The target was a MerR family transcriptional regulator.

Target sequence: METTDFISIERISTHYNIPISFIQNLNEYDLVQFIEVEETVCIYKTEIKEIEKMMRLHYELDINMEGLDAIFNLLNKVDSLKQEVVTLQNKLRLLGDL

Starting antibody Fv (heavy and light chains, each numbered sequentially): VH: QVQLVQSGAEVKKPGSSVKVSCKASGGTFSAKAAHWVRQAPGQGLEWIGRIQLIMGRTNYNQKFKGRATITADKSTSTAYMELSSLRSEDTAVYYCAREVFEDVKYRFYWGQGTLVTVSS VL: QIQLTQSPSSLSASVGDRVTITCSASSSVPNVYWYQQKPGKAPKAWIYWTKKLESGVPSRFSGSGSGTDYTLTISSLQPEDFATYYCQQLLNNRLTFGGGTKVEIK

A model of the two together, with the target as the first chain:
Amino acid sequence: METTDFISIERISTHYNIPISFIQNLNEYDLVQFIEVEETVCIYKTEIKEIEKMMRLHYELDINMEGLDAIFNLLNKVDSLKQEVVTLQNKLRLLGDL
Amino acid sequence: QVQLVQSGAEVKKPGSSVKVSCKASGGTFSAKAAHWVRQAPGQGLEWIGRIQLIMGRTNYNQKFKGRATITADKSTSTAYMELSSLRSEDTAVYYCAREVFEDVKYRFYWGQGTLVTVSS
Amino acid sequence: QIQLTQSPSSLSASVGDRVTITCSASSSVPNVYWYQQKPGKAPKAWIYWTKKLESGVPSRFSGSGSGTDYTLTISSLQPEDFATYYCQQLLNNRLTFGGGTKVEIK
Repeated sequence: METTDFISIERISTHYNIPISFIQNLNEYDLVQFIEVEETVCIYKTEIKEIEKMMRLHYELDINMEGLDAIFNLLNKVDSLKQEVVTLQNKLRLLGDL
Repeated sequence: QVQLVQSGAEVKKPGSSVKVSCKASGGTFSAKAAHWVRQAPGQGLEWIGRIQLIMGRTNYNQKFKGRATITADKSTSTAYMELSSLRSEDTAVYYCAREVFEDVKYRFYWGQGTLVTVSS
Repeated sequence: QIQLTQSPSSLSASVGDRVTITCSASSSVPNVYWYQQKPGKAPKAWIYWTKKLESGVPSRFSGSGSGTDYTLTISSLQPEDFATYYCQQLLNNRLTFGGGTKVEIK
């Protein structure tokens, strides 16, 4: 199944030539959210880029699921801090302090 | 078959803490997450938070503002919820619910509930 | 954060009546879950994936809906169906519950 917003884990498995069990393990670690659409397990298409990163780390660099969890939680923290820096810089410009 | 057994009823004074346990027995502990939900007398169900059981990552309802702490011990298949700075409005039945993904579907298994009474 | 609004909050009906309970989401959700709770008991999983009955649930129960509007229907109410029914969704690792609908048998 594939719609404008969703794609099934079976189609992801076929497209990337990876086991469904890998995608299921990502869900076990909260690295991807499953949604149920018409009795089919899907993900939001917005998550595909993160899944691609996790595939490369796992299959090309031999990083296990615990390592993927650590990496993606750290990357999320980095992104959060980057956004906070941008926010603070914008507040300083509004105050005229450069 | 997973059976969830919660710790017994508690009576607490305002300002104290309570720690409720929820043990899975009668089968393998295969849950993805443990949730805690409460129900005040005559009220609906209110989600407190959850712990993801593989890595121990947690998510909380903001209402509890760090008063709730959810933990798990894999070796005993037990999840815990501690609620601090108790108030009379915290009087409720506290349920654990184990989120299980099996047969391509989410299922939730519930404990019997633990009555916590907070009285001055 | 998604809010679920159930209607009605309570109802009374006779054995054999058709009963419909609604659950409205504040924004679109892919599915809802339904629970049955009898007094003094923990909630029981009743309907999952909007319309699939849990094992042991009588066929007089059905679920339907999509997007923001979901229903639970009892085609012919029986005395054992006296209970409170909750809808629930799971999105972004958070549970959200409707306020419940108490069904009383007249």

All structures were predicted, and every statement about binding was inferred from them rather than measured.

## Round 1: heavy Q52M

The heavy Q52M swap in CDR-H2 was predicted to weaken binding. Glutamine had hydrogen-bonded to the backbone of target Y29 and rested against target D30. Methionine lay against both residues but could not donate that bond, and heavy K32 also lost its packing against target N27. The site therefore appeared to need a hydrogen-bond donor more than nonpolar bulk, and glutamine was retained.

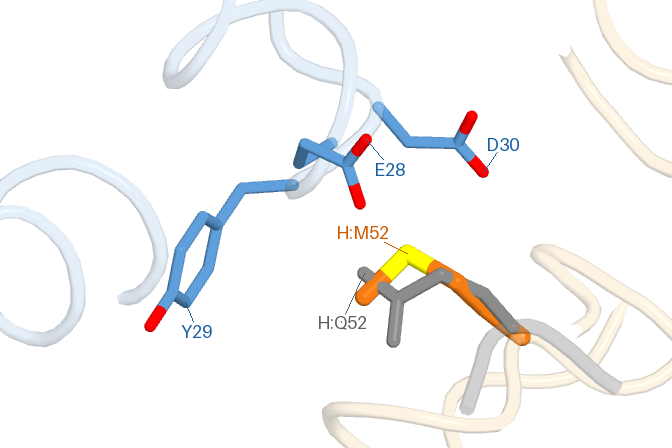
Heavy Q52M is shown beside target E28, Y29 and D30, with the old side chain in gray, the new one in orange and target residues in blue. Dashes in these pictures mark polar contacts in a single prediction; only those that persist from model to model count as bonds in the text.

## Round 2: light N93Y

Light N93Y, in CDR-L3, gave a better predicted binder and became the current lead. Asparagine had only grazed target D30 and Q33, whereas tyrosine settled against both and hydrogen-bonded to the D30 backbone. Its longer reach and broad ring probably outweighed the accompanying loss of packing between heavy Y106 and target F34.

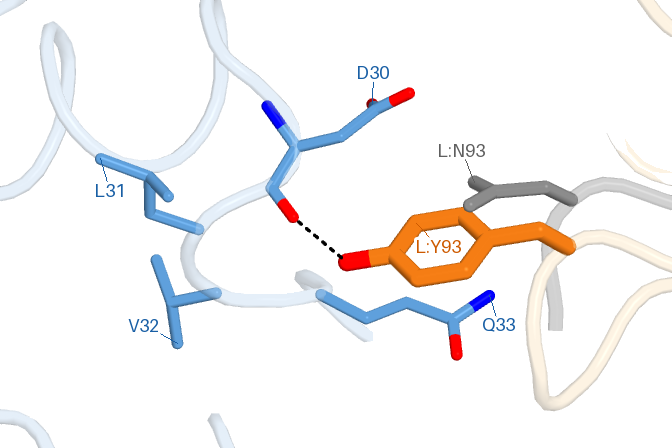
Light N93Y is shown with target D30, L31, V32 and Q33.

## Round 3: light K51Y and L91K

With light K51Y in CDR-L2 and light L91K in CDR-L3, predicted affinity decreased sharply. Light position 51 went from no stable contact to brushing target E36, while position 91 exchanged hydrophobic packing against target Y44 for marginal contact with Q33. Heavy K105 gained a salt bridge to target E36, but those from heavy K32 to target D30 and from light K52 to target E39 disappeared. The effects of the two swaps could not be separated, and neither was kept.

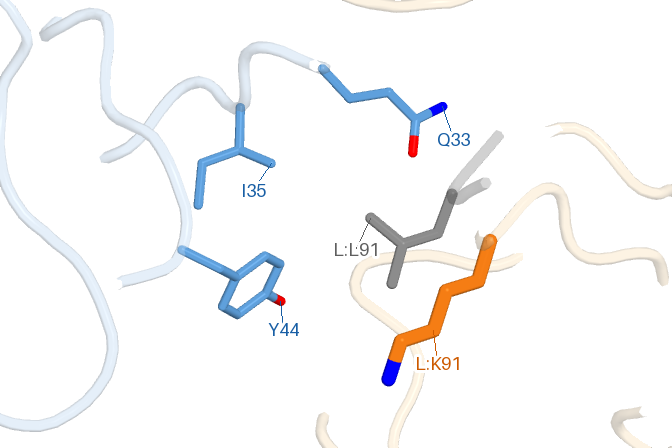
Light L91K is shown near target Q33, I35 and Y44.

## Round 4: heavy A31S

Heavy A31S, in CDR-H1, was predicted to be neutral and was not adopted. Neither alanine nor serine made a lasting contact with the target, so the added hydroxyl presumably had no partner across the interface.

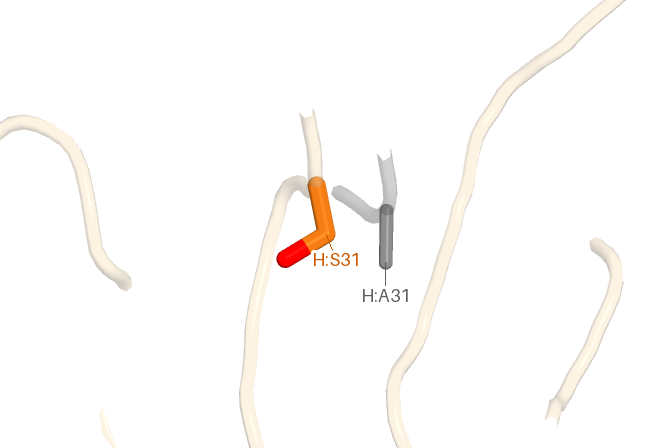
Heavy A31S is shown with no target residue close enough to be drawn.

## Round 5: heavy Q52D

The heavy Q52D variant was a much poorer predicted binder than the current lead. It could not be placed reliably on the target, so its contacts were unknown. Like methionine, aspartate could not donate glutamine's hydrogen bond to the backbone of target Y29. It would also have brought a negative charge next to target D30, a plausible reason for the larger penalty.

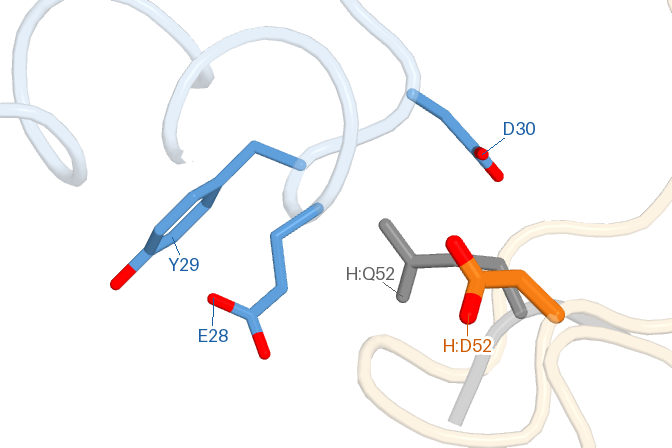
Heavy Q52D is shown alongside target E28, Y29 and D30.

## Round 6: heavy Y106D

Heavy Y106D, in CDR-H3, was predicted to impair binding severely. In the current lead, the tyrosine hydrogen-bonded to the backbone of target F34 and lay against target E36, which it also bonded through its own backbone. No dependable binding geometry emerged for the variant. Removing the ring and placing a carboxylate near a glutamate probably both contributed.

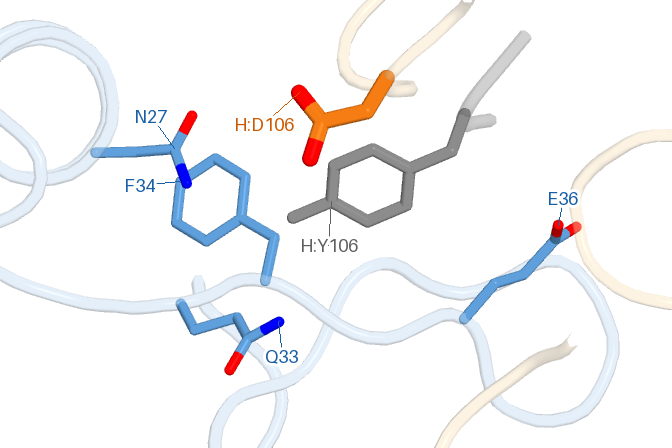
Heavy Y106D is shown with target N27, Q33, F34 and E36.

## Round 7: heavy F101I

Predicted affinity decreased with heavy F101I, also in CDR-H3. Phenylalanine had rested against target F34, whereas isoleucine made only glancing contact with target N27 and E28. Heavy K105 gained a salt bridge to target E36, but light N31 lost its hydrogen bond to that residue and light W49 its packing. The shorter, branched side chain seemed unable to replace the contact between aromatic rings, and phenylalanine stayed.

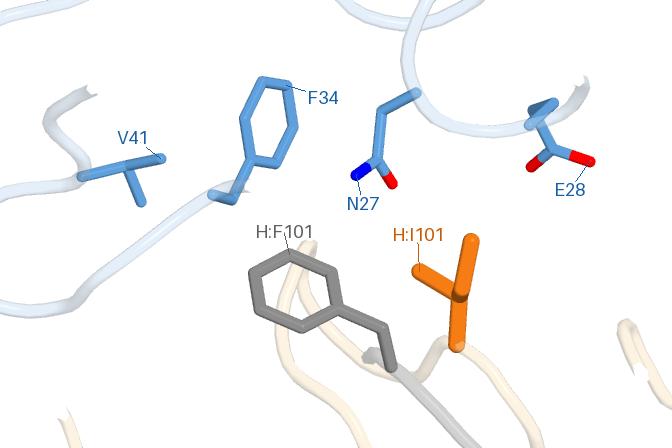
Heavy F101I is shown among target N27, E28, F34 and V41.

## Round 8: heavy K32A and Y106G

Combining heavy K32A in CDR-H1 with heavy Y106G was predicted to be strongly deleterious. The lysine had formed a salt bridge with target D30, lain against target N27 and hydrogen-bonded to the N27 backbone, while the tyrosine had engaged target F34 and E36. With both side chains cut back, the complex could not be modelled with confidence, and the share due to each swap remained unclear.

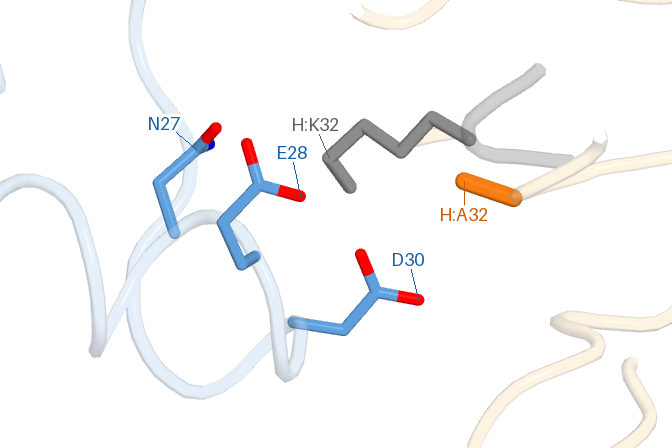
Heavy K32A is shown near target N27, E28 and D30, with the variant laid onto the earlier design's pose.

## Round 9: heavy K32L

On its own, heavy K32L was predicted to weaken binding greatly. Again there was no reliable placement from which to read contacts. Leucine kept much of lysine's nonpolar bulk but lacked the ammonium group for bonding to target N27 and D30, which suggested that this acidic patch called for a positively charged donor. The current lead stood.

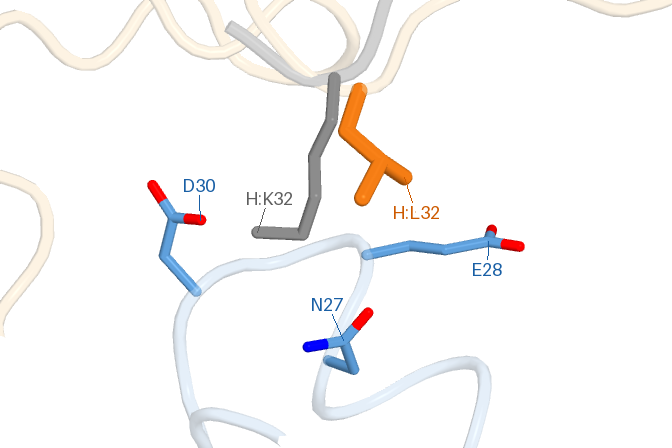
Heavy K32L is shown beside target N27, E28 and D30.

## Round 10: light N92G

Light N92G, in CDR-L3, was predicted to strengthen binding and joined light N93Y in the current lead. The hydrogen bond from this position to target Q33 came from the antibody backbone and survived removal of the side chain. Meanwhile, neighbouring light Y93 gained hydrogen bonds to the backbone of target V32 and Q33. Glycine's conformational freedom may have allowed the loop to seat the tyrosine more closely.

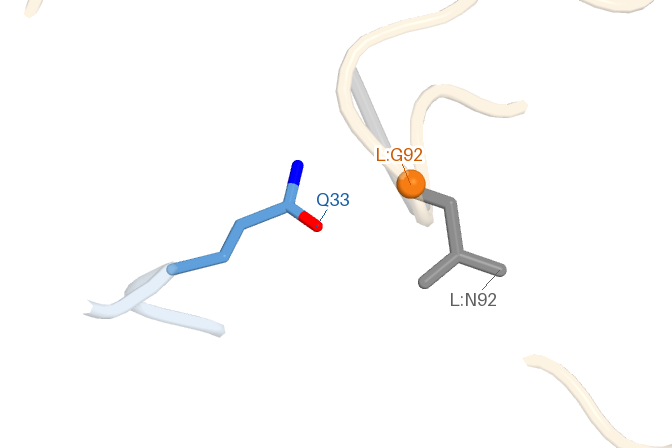
Light N92G is shown next to target Q33.

## Round 11: light L91Q

A far poorer predicted binder resulted from light L91Q, which was discarded. Leucine had leaned against target Y44, but glutamine found no stable partner. The backbones of light L90 and G92 also lost their hydrogen bonds to target Q33, and heavy K32 lost its bond to target N27. Leucine's hydrophobic contact probably helped hold CDR-L3 in place, a reading consistent with the earlier variant containing light L91K.

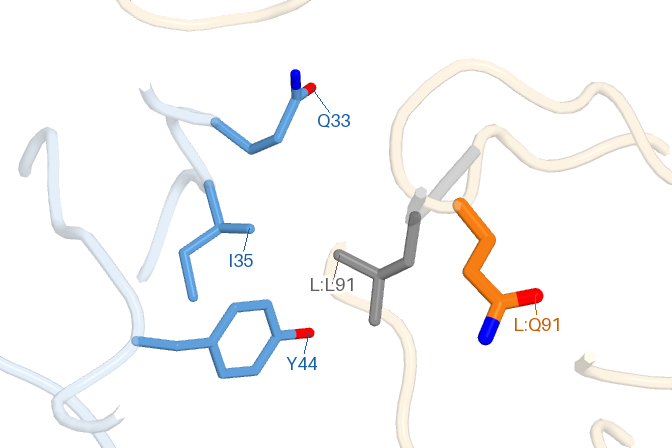
Light L91Q is shown with target Q33, I35 and Y44.

## Round 12: heavy A31S

Heavy A31S, now made in the design carrying light G92, left predicted affinity essentially unchanged. The position still had no persistent target contact. Elsewhere, light W49 gained a hydrogen bond to target E36 and heavy I54 lost its packing against target E28, with no evident net effect. Alanine was kept.

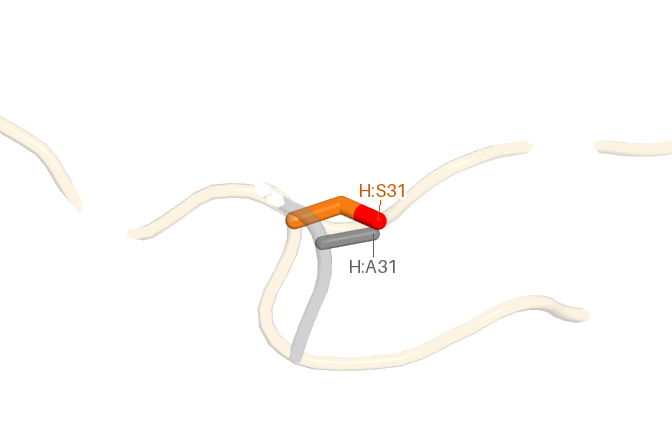
Heavy A31S is shown without target residues, as none lay near enough.

## Round 13: light W49Y

The light W49Y swap in CDR-L2 was predicted to impair binding and was not carried forward. Tyrosine lay against target E36 as tryptophan had, and added a hydrogen bond to its backbone. However, light N31 lost its own bond to that backbone, heavy Y106 lost its bond to target F34, and heavy E99 came close to the like charge of target D30. These shifts may have outweighed the gains, which included new hydrogen bonds from heavy Q52 and R57.

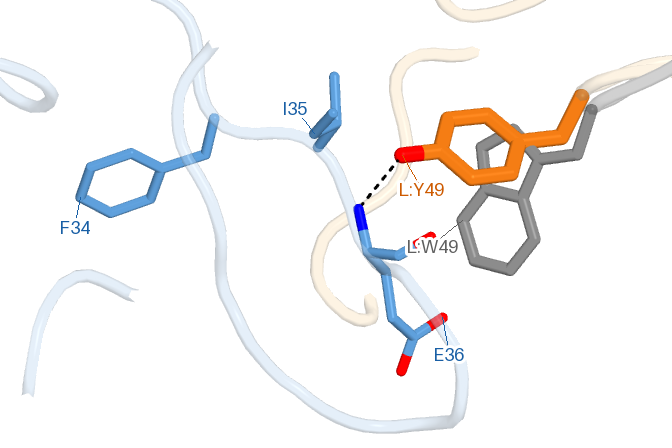
Light W49Y is shown near target F34, I35 and E36, with the old binder laid onto the new pose.

## Round 14: heavy K105R and light W49M

Together, heavy K105R in CDR-H3 and light W49M were predicted to be beneficial, and both entered the current lead. Arginine just reached target E36, where lysine had made no stable contact, and methionine preserved tryptophan's packing against the same residue. New packing appeared between heavy K32 and target E28, heavy Y106 and target F34, and light Y33 and target E36. The pair may have let the surrounding loops fit more snugly, although neither swap could be credited alone.

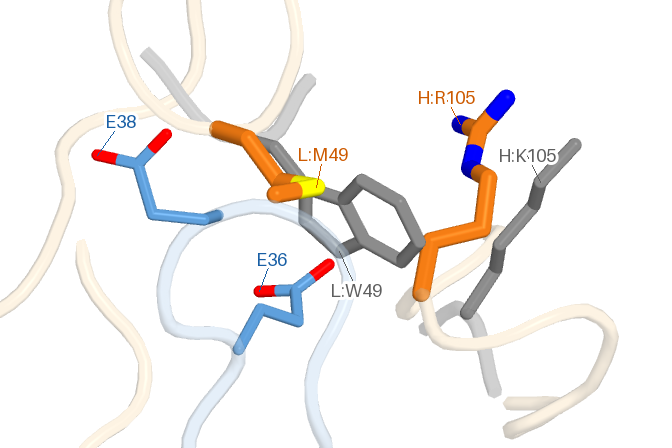
Light W49M and heavy K105R are shown with target E36 and E38.

## Round 15: heavy M55R

Heavy M55R, in CDR-H2, gave a comparable predicted binder, so methionine remained. Both side chains lay against target Y29, E66 and D69, and arginine added a salt bridge to D69. That bridge may have offered little because heavy R57 already paired with the same aspartate, or because shedding water from the new charge offset the gain.

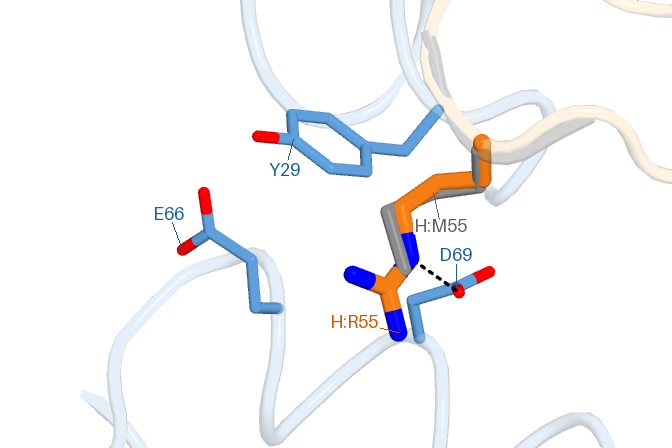
Heavy M55R is shown beside target Y29, E66 and D69.

## The resulting design and the target's preferences

The best design overall came from round 14 and was a far better predicted binder than the start, with a confidently modelled interface. It carried heavy K105R and light W49M, N92G and N93Y.

Final sequence: VH: QVQLVQSGAEVKKPGSSVKVSCKASGGTFSAKAAHWVRQAPGQGLEWIGRIQLIMGRTNYNQKFKGRATITADKSTSTAYMELSSLRSEDTAVYYCAREVFEDVRYRFYWGQGTLVTVSS VL: QIQLTQSPSSLSASVGDRVTITCSASSSVPNVYWYQQKPGKAPKAWIYMTKKLESGVPSRFSGSGSGTDYTLTISSLQPEDFATYYCQQLLGYRLTFGGGTKVEIK

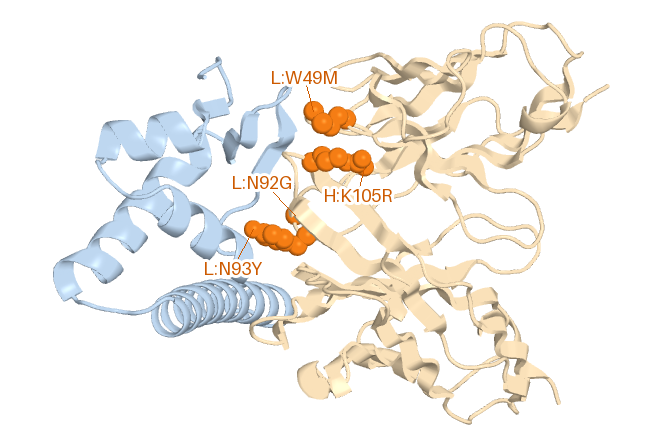
The whole final complex is shown with the target in pale blue, the antibody in pale orange and the side chains that differ from the start as orange spheres.

Around target N27 to D30, the predictions favored positive charge and hydrogen-bond donors, particularly lysine at heavy 32 and glutamine at heavy 52. Along the strand bearing target F34 and E36, they favored the aromatic side chains of heavy F101 and Y106, with methionine at light 49 favored in combination with arginine at heavy 105. In CDR-L3, the preferred arrangement was a hydrophobic leucine at light 91 against target Y44, glycine at light 92, and tyrosine at light 93 reaching the target backbone at D30, V32 and Q33.

Heavy R50, heavy R57 and light K52 supplied further modelled salt bridges to target D30, D69 and E39, respectively, but were never varied. Heavy 31 tolerated serine and heavy 55 tolerated arginine. The predictions disfavored acidic residues at heavy 52 or 106, nonpolar replacements at heavy 32 or 52, isoleucine at heavy 101, a polar side chain at light 91 and tyrosine at light 49.